The target is a CopC domain-containing protein from the Terrabacteria group: MWLGLTPPAGAHAFLSGSDPAPEAVLDDLPGAVRLSFSEPVEVNASLFKVYPLAADDDLLRLKAAAGQLVSRVLRQRGDEDQRADAGVAADRGASSEIQILLKEGLAPGPYVVMWRVLSVDTHVTEGFFVFIVQPAGEE

The starting antibody Fv, with its heavy (H:) and light (L:) chains each numbered sequentially: VH: EVQLQQSGAELVKPGASVKLSCTASGFTITTHFIHWVKQRPEQGLEWIGRIHLELDFIKYDPKFQGKATITADTSSNSAYLQLSSLTSEDTAVYYCSRTGDTGALVYWGQGTLVTVSA VL: DIQMTQSPSSLSASLGGKVTITCKASQDIRRSLAWYQHKPGKGPRLLIHYASTLEPGIPSRFSGSGSGRDYSFSISNLEPEDIATYYCLQGRGTSTFGGGTKLEIK

Modelled complex:
Amino acid sequence: MWLGLTPPAGAHAFLSGSDPAPEAVLDDLPGAVRLSFSEPVEVNASLFKVYPLAADDDLLRLKAAAGQLVSRVLRQRGDEDQRADAGVAADRGASSEIQILLKEGLAPGPYVVMWRVLSVDTHVTEGFFVFIVQPAGEE
Amino acid sequence: EVQLQQSGAELVKPGASVKLSCTASGFTITTHFIHWVKQRPEQGLEWIGRIHLELDFIKYDPKFQGKATITADTSSNSAYLQLSSLTSEDTAVYYCSRTGDTGALVYWGQGTLVTVSA
Amino acid sequence: DIQMTQSPSSLSASLGGKVTITCKASQDIRRSLAWYQHKPGKGPRLLIHYASTLEPGIPSRFSGSGSGRDYSFSISNLEPEDIATYYCLQGRGTSTFGGGTKLEIK
């Protein structure tokens, strides 16, 4: 079974699973984003953010816009008011499972999940994915 | 030409504190892990801890919690090791080291001898 | 906390011979292990990282292997410059040195 393949020889942490899945289209906004990594990451030395994106029906343009936003804001401090997330659920030390809490009252539309993680073997990796929350048709 | 220059030997009394420095050249201290290592001839090498200032990350071996304090200062491009409540067990050579791209300890300072004597 | 058991604590071998040193971790360290050479009056020197990868400039007569909890380090074609103390260092979470191996050439 190829799906259970262990990570390549290397200490890098990479995304091994998430909820929502990358590029997921959801009917309802989730309360949290859950990320699973191939290696434990040092939570207090890692960055996890969720940002809203401008609406765009073209997925490729949406992903390109997400990548440009990540480049500008991933390491920016003091951006709490611009983010859709309320931070990582209380966890200290190292974990391979991360829960990013989302703010209440978020609008439907696309969002980018982004990270820079420090693995327990002291390697830094970055990544992002988008997900889309469709309008509910109701206020 | 990554280099780490450590401060000179220290002769100190029991119960006092000492602060050792490790000054970087050829790189910016804030962007890399700096580790501290204790070397006693009969006890071998002991890892004390590490700091990465940009990541806001410090980790210690539990044996050095409360004994060692690791800091770094961007303006002097230096890392520091403070040892408190000194005893004869703290007599050692102390090394600072910077990681390479793989996370292993590639660059080493020349070491600082600390001697704790009444 | 991860304990590292390094064996033997000392050994003596002939020029041109081969020696093998082992480190055993108290838990899986996923090949996050390096080998260092330490000579008196000098800082340690990195030889091997990630269990088996030779550092640039290190002779190929040095080698490392292992996975999980069990790791080995070997020096073949021993030369006089190899007289030193050798250490493993695990880098998963905190870091822990092995107890060291003093190598003498008779």

All structures and binding changes here are computational predictions, not laboratory measurements.

True or false: combining H:Phe57Arg, H:Lys59Glu and H:Gly103Arg strengthens binding to the target.

Prediction: False; modelled binding gets far weaker, and the starting design remains the incumbent. In CDR-H2, H:Phe57 rests against the target's Glu42, Ala45 and Leu118, while H:Lys59 forms a salt bridge with Glu42. H:Gly103 only grazes target Thr122 and His123. Reversing the charge beside Glu42 plausibly causes repulsion, but the candidate has no reliable bound structure, and the mutations cannot be judged separately.

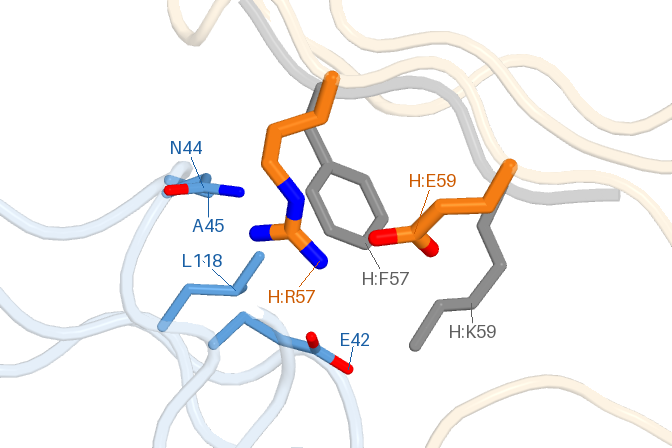
H:Phe57Arg and H:Lys59Glu are laid onto the earlier pose, old side chains gray and new ones orange, with target Glu42, Asn44, Ala45 and Leu118 in blue. Here and below, any dashes link polar atoms that lie close in one sampled model; only those that persist from model to model count as bonds in the text.

Does H:Thr102Glu reduce the binder's affinity for the target?

Prediction: No, computed affinity increases, and this candidate becomes the incumbent. This CDR-H3 residue hydrogen-bonds through its backbone to the target's His123 both before and after, so the contacts do not explain the gain.

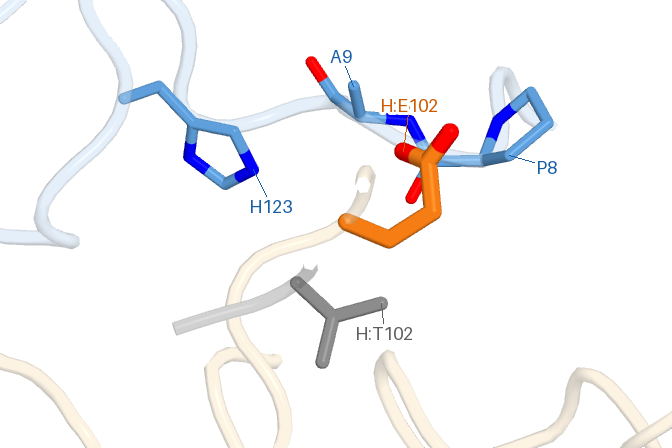
H:Thr102Glu is shown with target Pro8, Ala9 and His123.

Is it true that H:Leu55His, H:Glu102Asp and L:Arg92Leu together would leave binding unaffected?

Prediction: No, binding is expected to drop sharply, so the incumbent stays. H:Leu55 lies against the target's Leu118 and Val124, a hydrophobic patch that may suit polar histidine poorly. H:Glu102 makes the backbone bond to target His123. L:Arg92 touches target Val120 and forms salt bridges with Glu39 and Asp121, which leucine cannot make. The candidate cannot be placed with confidence, and the cause remains unresolved.

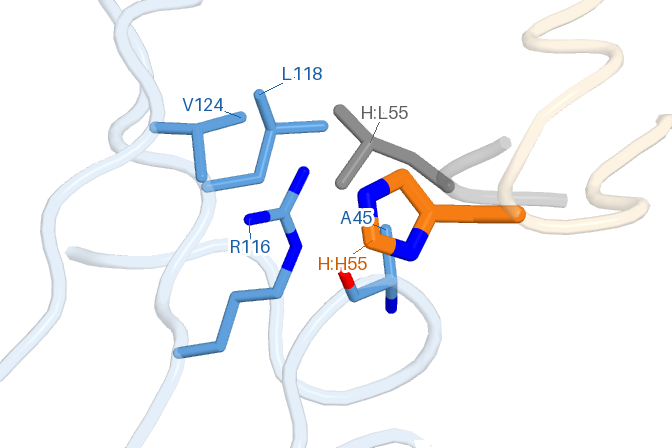
H:Leu55His is shown with target Ala45, Arg116, Leu118 and Val124.

True or false: L:Gly91Asn strengthens binding to the target.

Prediction: True, modelled binding improves, and the mutation is kept. Glycine at this CDR-L3 position scarcely reaches the target's Val120 and Asp121. Asparagine hydrogen-bonds to the backbone of Asp121 and to Thr122, so its short amide probably satisfies polar groups that glycine leaves unused.

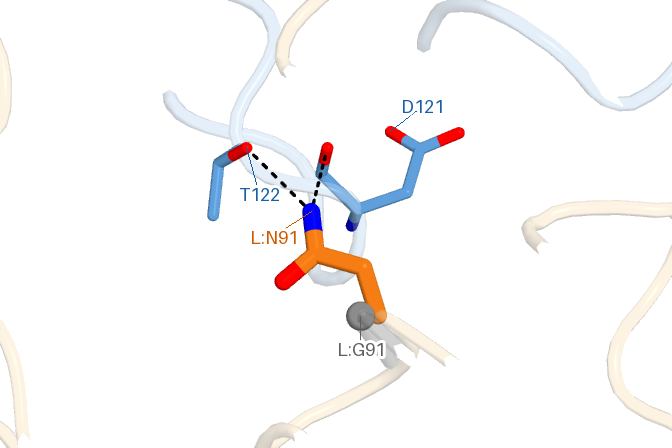
L:Gly91Asn appears beside target Asp121 and Thr122.

Does H:Glu102Ser reduce affinity for the target?

Prediction: Yes, computed affinity decreases, and the incumbent keeps glutamate. Serine preserves the backbone hydrogen bond to target His123, so that bond cannot account for the difference. Since glutamate outperforms both serine and threonine, its length or charge may help, although no contact shows how.

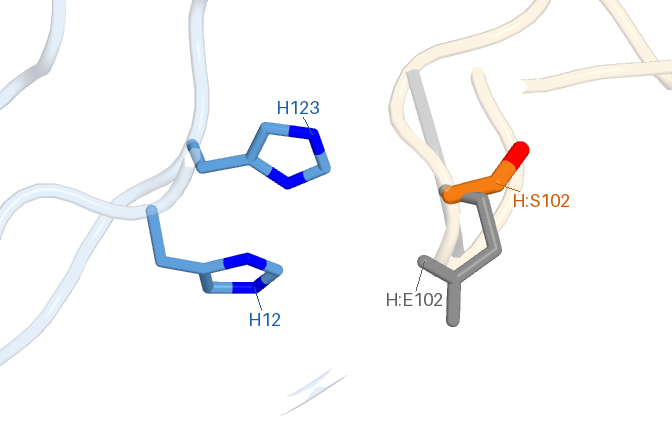
H:Glu102Ser is shown with target His12 and His123.

Is it true that L:Arg92Tyr would leave binding unaffected?

Prediction: Yes, predicted binding is essentially unaffected, and the incumbent retains arginine. Tyrosine gives up the salt bridge to the target's Glu39 but still lies against Val120. Either the bridge contributes little at this CDR-L3 position, or packing by the ring makes up for it.

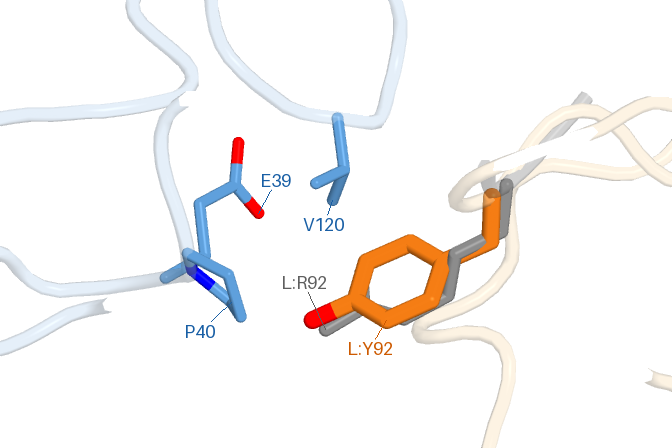
L:Arg92Tyr appears with target Glu39, Pro40 and Val120.

True or false: pairing H:Phe57Tyr with H:Gly103Lys strengthens binding.

Prediction: True, binding is predicted to improve, and both mutations enter the incumbent. H:Tyr57 keeps the ring's contacts with target Glu42, Ala45 and Leu118. In CDR-H3, H:Lys103 lies along target Thr122 and His123, which glycine only brushes. Elsewhere, H:Asp56 gains a salt bridge with target Arg77. The longer reach of lysine is a plausible contributor, but neither mutation is tested alone.

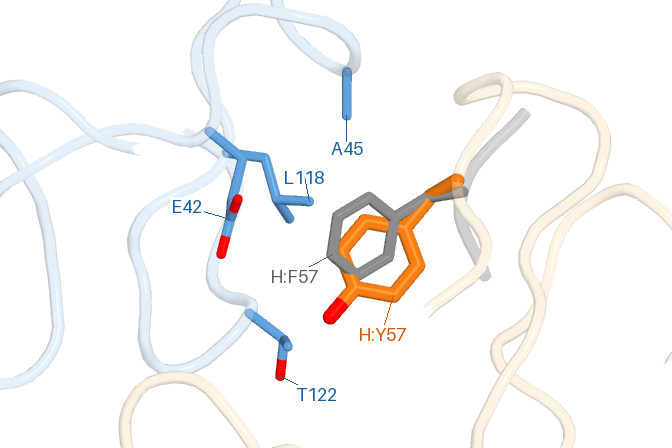
H:Phe57Tyr is shown with target Glu42, Ala45, Leu118 and Thr122.

Do H:Phe33Lys, L:Tyr50Leu and L:Gly93Asp together reduce affinity?

Prediction: Yes, computed affinity falls steeply, and the incumbent stands. H:Phe33 in CDR-H1 sits against target Leu118 and Thr122, L:Tyr50 in CDR-L2 meets target Ala9, and L:Gly93 shares a backbone-to-backbone hydrogen bond with target Val120. No dependable pose emerges for the candidate. A charge against Leu118, a lost ring beside Ala9 or a disturbed CDR-L3 backbone could each contribute.

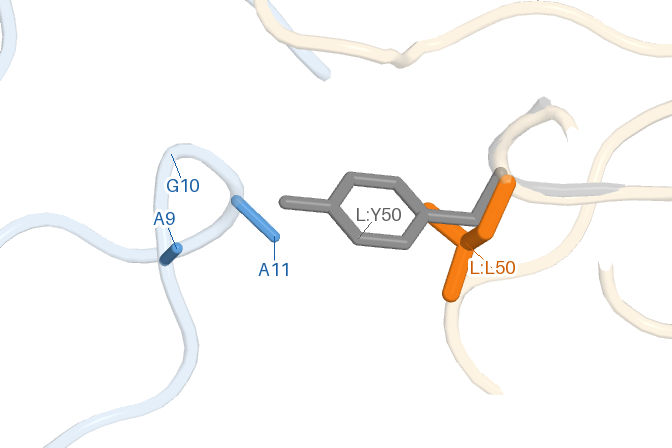
L:Tyr50Leu is laid onto the earlier pose beside target Ala9, Gly10 and Ala11.

Is it true that H:Lys59Tyr would leave binding unaffected?

Prediction: No, modelled binding drops greatly, and lysine stays. Neutral, bulky tyrosine cannot reproduce the salt bridge to the target's Glu42, and this mutation alone leaves the binder's placement uncertain. That suggests the charge pair anchors the interface, although a poor fit of the ring could also matter.

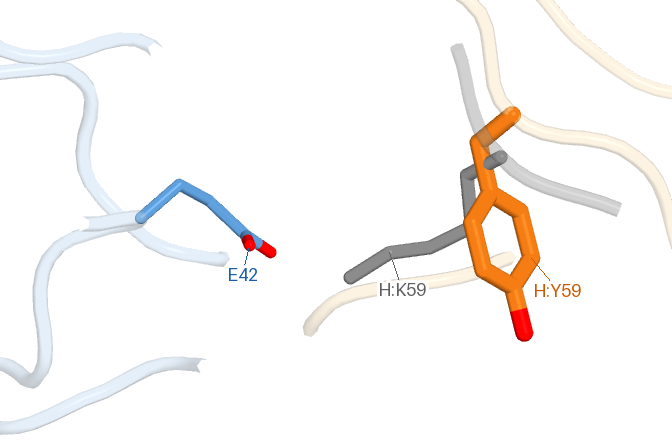
H:Lys59Tyr appears beside target Glu42.

True or false: combining H:Asp56Gly, H:Asp101Leu and L:Gly93Asp strengthens binding.

Prediction: False; predicted binding gets much weaker, and none of these is kept. In the incumbent, H:Asp56 pairs with target Arg77, H:Asp101 lightly touches target His123, and L:Gly93 bonds to the backbone of target Val120. Glycine cannot form the salt bridge, but the candidate's structure is too uncertain to reveal its contacts. L:Gly93Asp recurs in a large loss, which makes it suspect without isolating it.

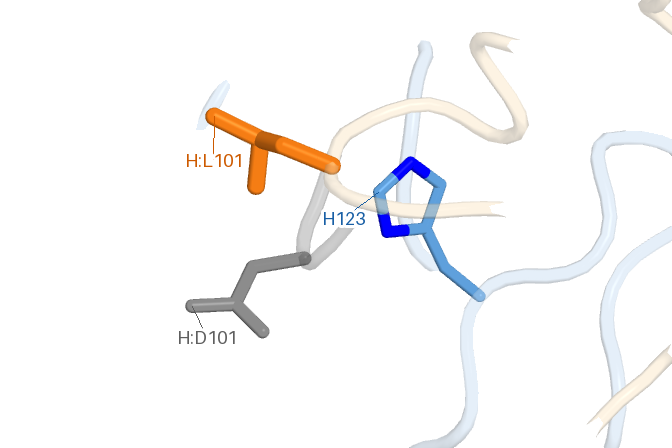
H:Asp101Leu is laid onto the earlier pose beside target His123.

Do H:Lys103Phe, H:Val106Glu and L:Asn91Gln together reduce affinity?

Prediction: Yes, affinity is expected to decrease greatly, so the incumbent holds. H:Phe103 contacts target Thr122 and His123 as lysine does, and neither H:Val106 nor its replacement steadily meets the target. L:Gln91 keeps the hydrogen bond to Thr122 but loses the one to the target's Asp121 backbone. Glutamine's extra methylene may misplace the amide, though the heavy-chain mutations could share responsibility.

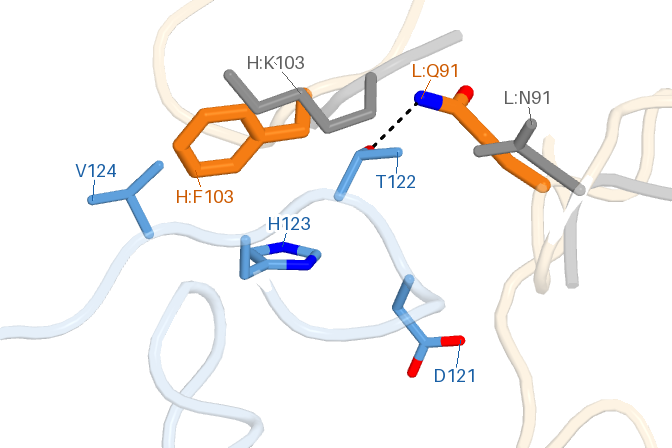
H:Lys103Phe and L:Asn91Gln are shown with target Asp121, Thr122, His123 and Val124.

Is it true that H:Lys59Asn, L:Ser32Lys and L:Arg92Asn together would leave binding unaffected?

Prediction: No, computed binding falls sharply, and the incumbent is unchanged. The mutations remove the charges that pair H:Lys59 with target Glu42 and L:Arg92 with target Glu39, and shorten the latter side chain beside Val120. In CDR-L1, a long lysine replaces a serine that just grazes target Asp121. Without a trustworthy pose the cause is uncertain, but the earlier single mutations point more toward the Glu42 bridge than the Glu39 one.

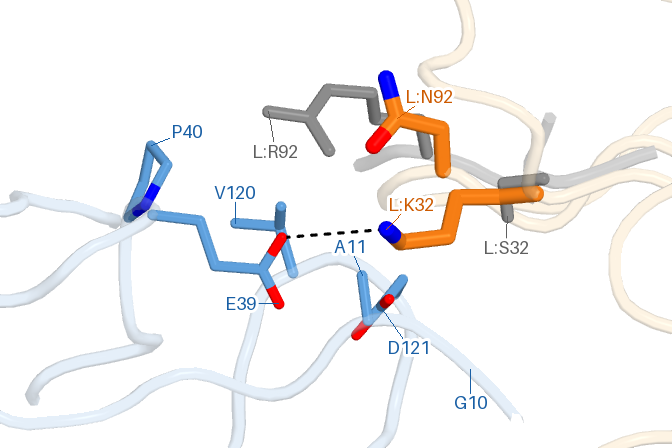
L:Arg92Asn and L:Ser32Lys appear with target Gly10, Ala11, Glu39, Pro40, Val120 and Asp121.

True or false: combining H:Thr31Asp, L:Thr53Ser and L:Arg92Tyr strengthens binding.

Prediction: True, modelled binding improves, and this candidate becomes the incumbent. Positions H:31 in CDR-H1 and L:53 in CDR-L2 make no lasting target contact before or after. L:Tyr92 again stays against target Val120 without the Glu39 bridge. Elsewhere, H:Glu54 gains a salt bridge to target Arg116, and H:Leu55 regains contact with target Val124. Because L:Arg92Tyr alone is neutral in an earlier design, the gain may reflect a subtle repositioning by the combination.

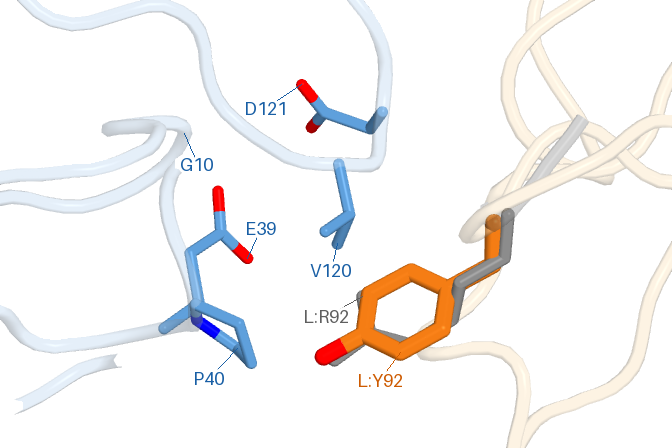
L:Arg92Tyr is shown with target Gly10, Glu39, Pro40, Val120 and Asp121.

Does H:Tyr57Glu reduce affinity for the target?

Prediction: Yes, predicted affinity decreases steeply, and tyrosine stays. Its ring rests on the target's Glu42, Ala45 and Leu118, whereas glutamate keeps only the Leu118 packing and brings a negative charge close to Glu42. Repulsion and lost packing probably both contribute.

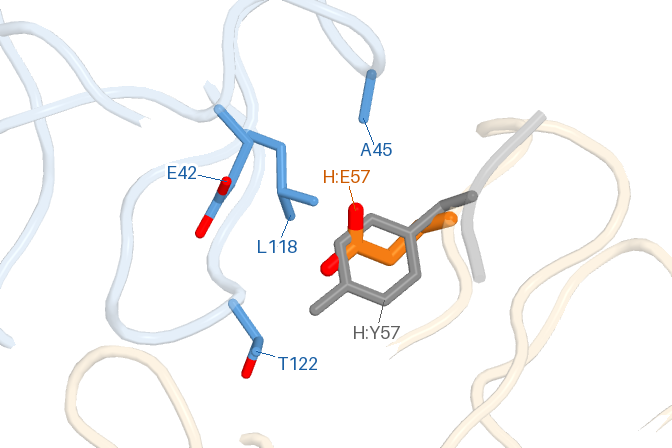
H:Tyr57Glu appears with target Glu42, Ala45, Leu118 and Thr122.

The best design, predicted to bind far better than the start, carries H:Thr31Asp, H:Phe57Tyr, H:Thr102Glu, H:Gly103Lys, L:Thr53Ser, L:Gly91Asn and L:Arg92Tyr: VH: EVQLQQSGAELVKPGASVKLSCTASGFTITDHFIHWVKQRPEQGLEWIGRIHLELDYIKYDPKFQGKATITADTSSNSAYLQLSSLTSEDTAVYYCSRTGDEKALVYWGQGTLVTVSA VL: DIQMTQSPSSLSASLGGKVTITCKASQDIRRSLAWYQHKPGKGPRLLIHYASSLEPGIPSRFSGSGSGRDYSFSISNLEPEDIATYYCLQNYGTSTFGGGTKLEIK

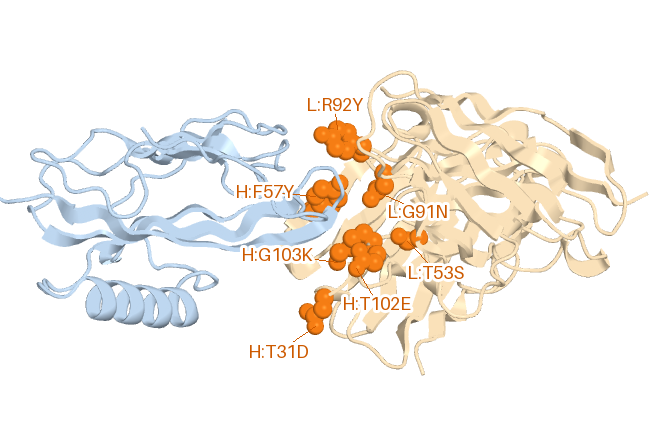
The whole final complex shows the target in pale blue and the binder in pale orange, with side chains that differ from the start as orange spheres.

Against this target, the predictions favor lysine at H:59 opposite Glu42, an aromatic ring at H:57 over Glu42, Ala45 and Leu118, and a short amide at L:91 bonding to Asp121 and Thr122. They also favor glutamate over serine or threonine at H:102, for unclear reasons, while L:92 accepts arginine or tyrosine against Val120. With less direct evidence, they support hydrophobic H:Phe33 and H:Leu55 around target Leu118, acidic H:Glu54 opposite Arg116, H:Lys103 along Thr122 and His123, and L:Gly93 at the Val120 backbone. They argue against placing negative charge beside target Glu42 or giving up its salt bridge and, from combined mutations only, against lengthening L:Asn91 or putting aspartate at L:93.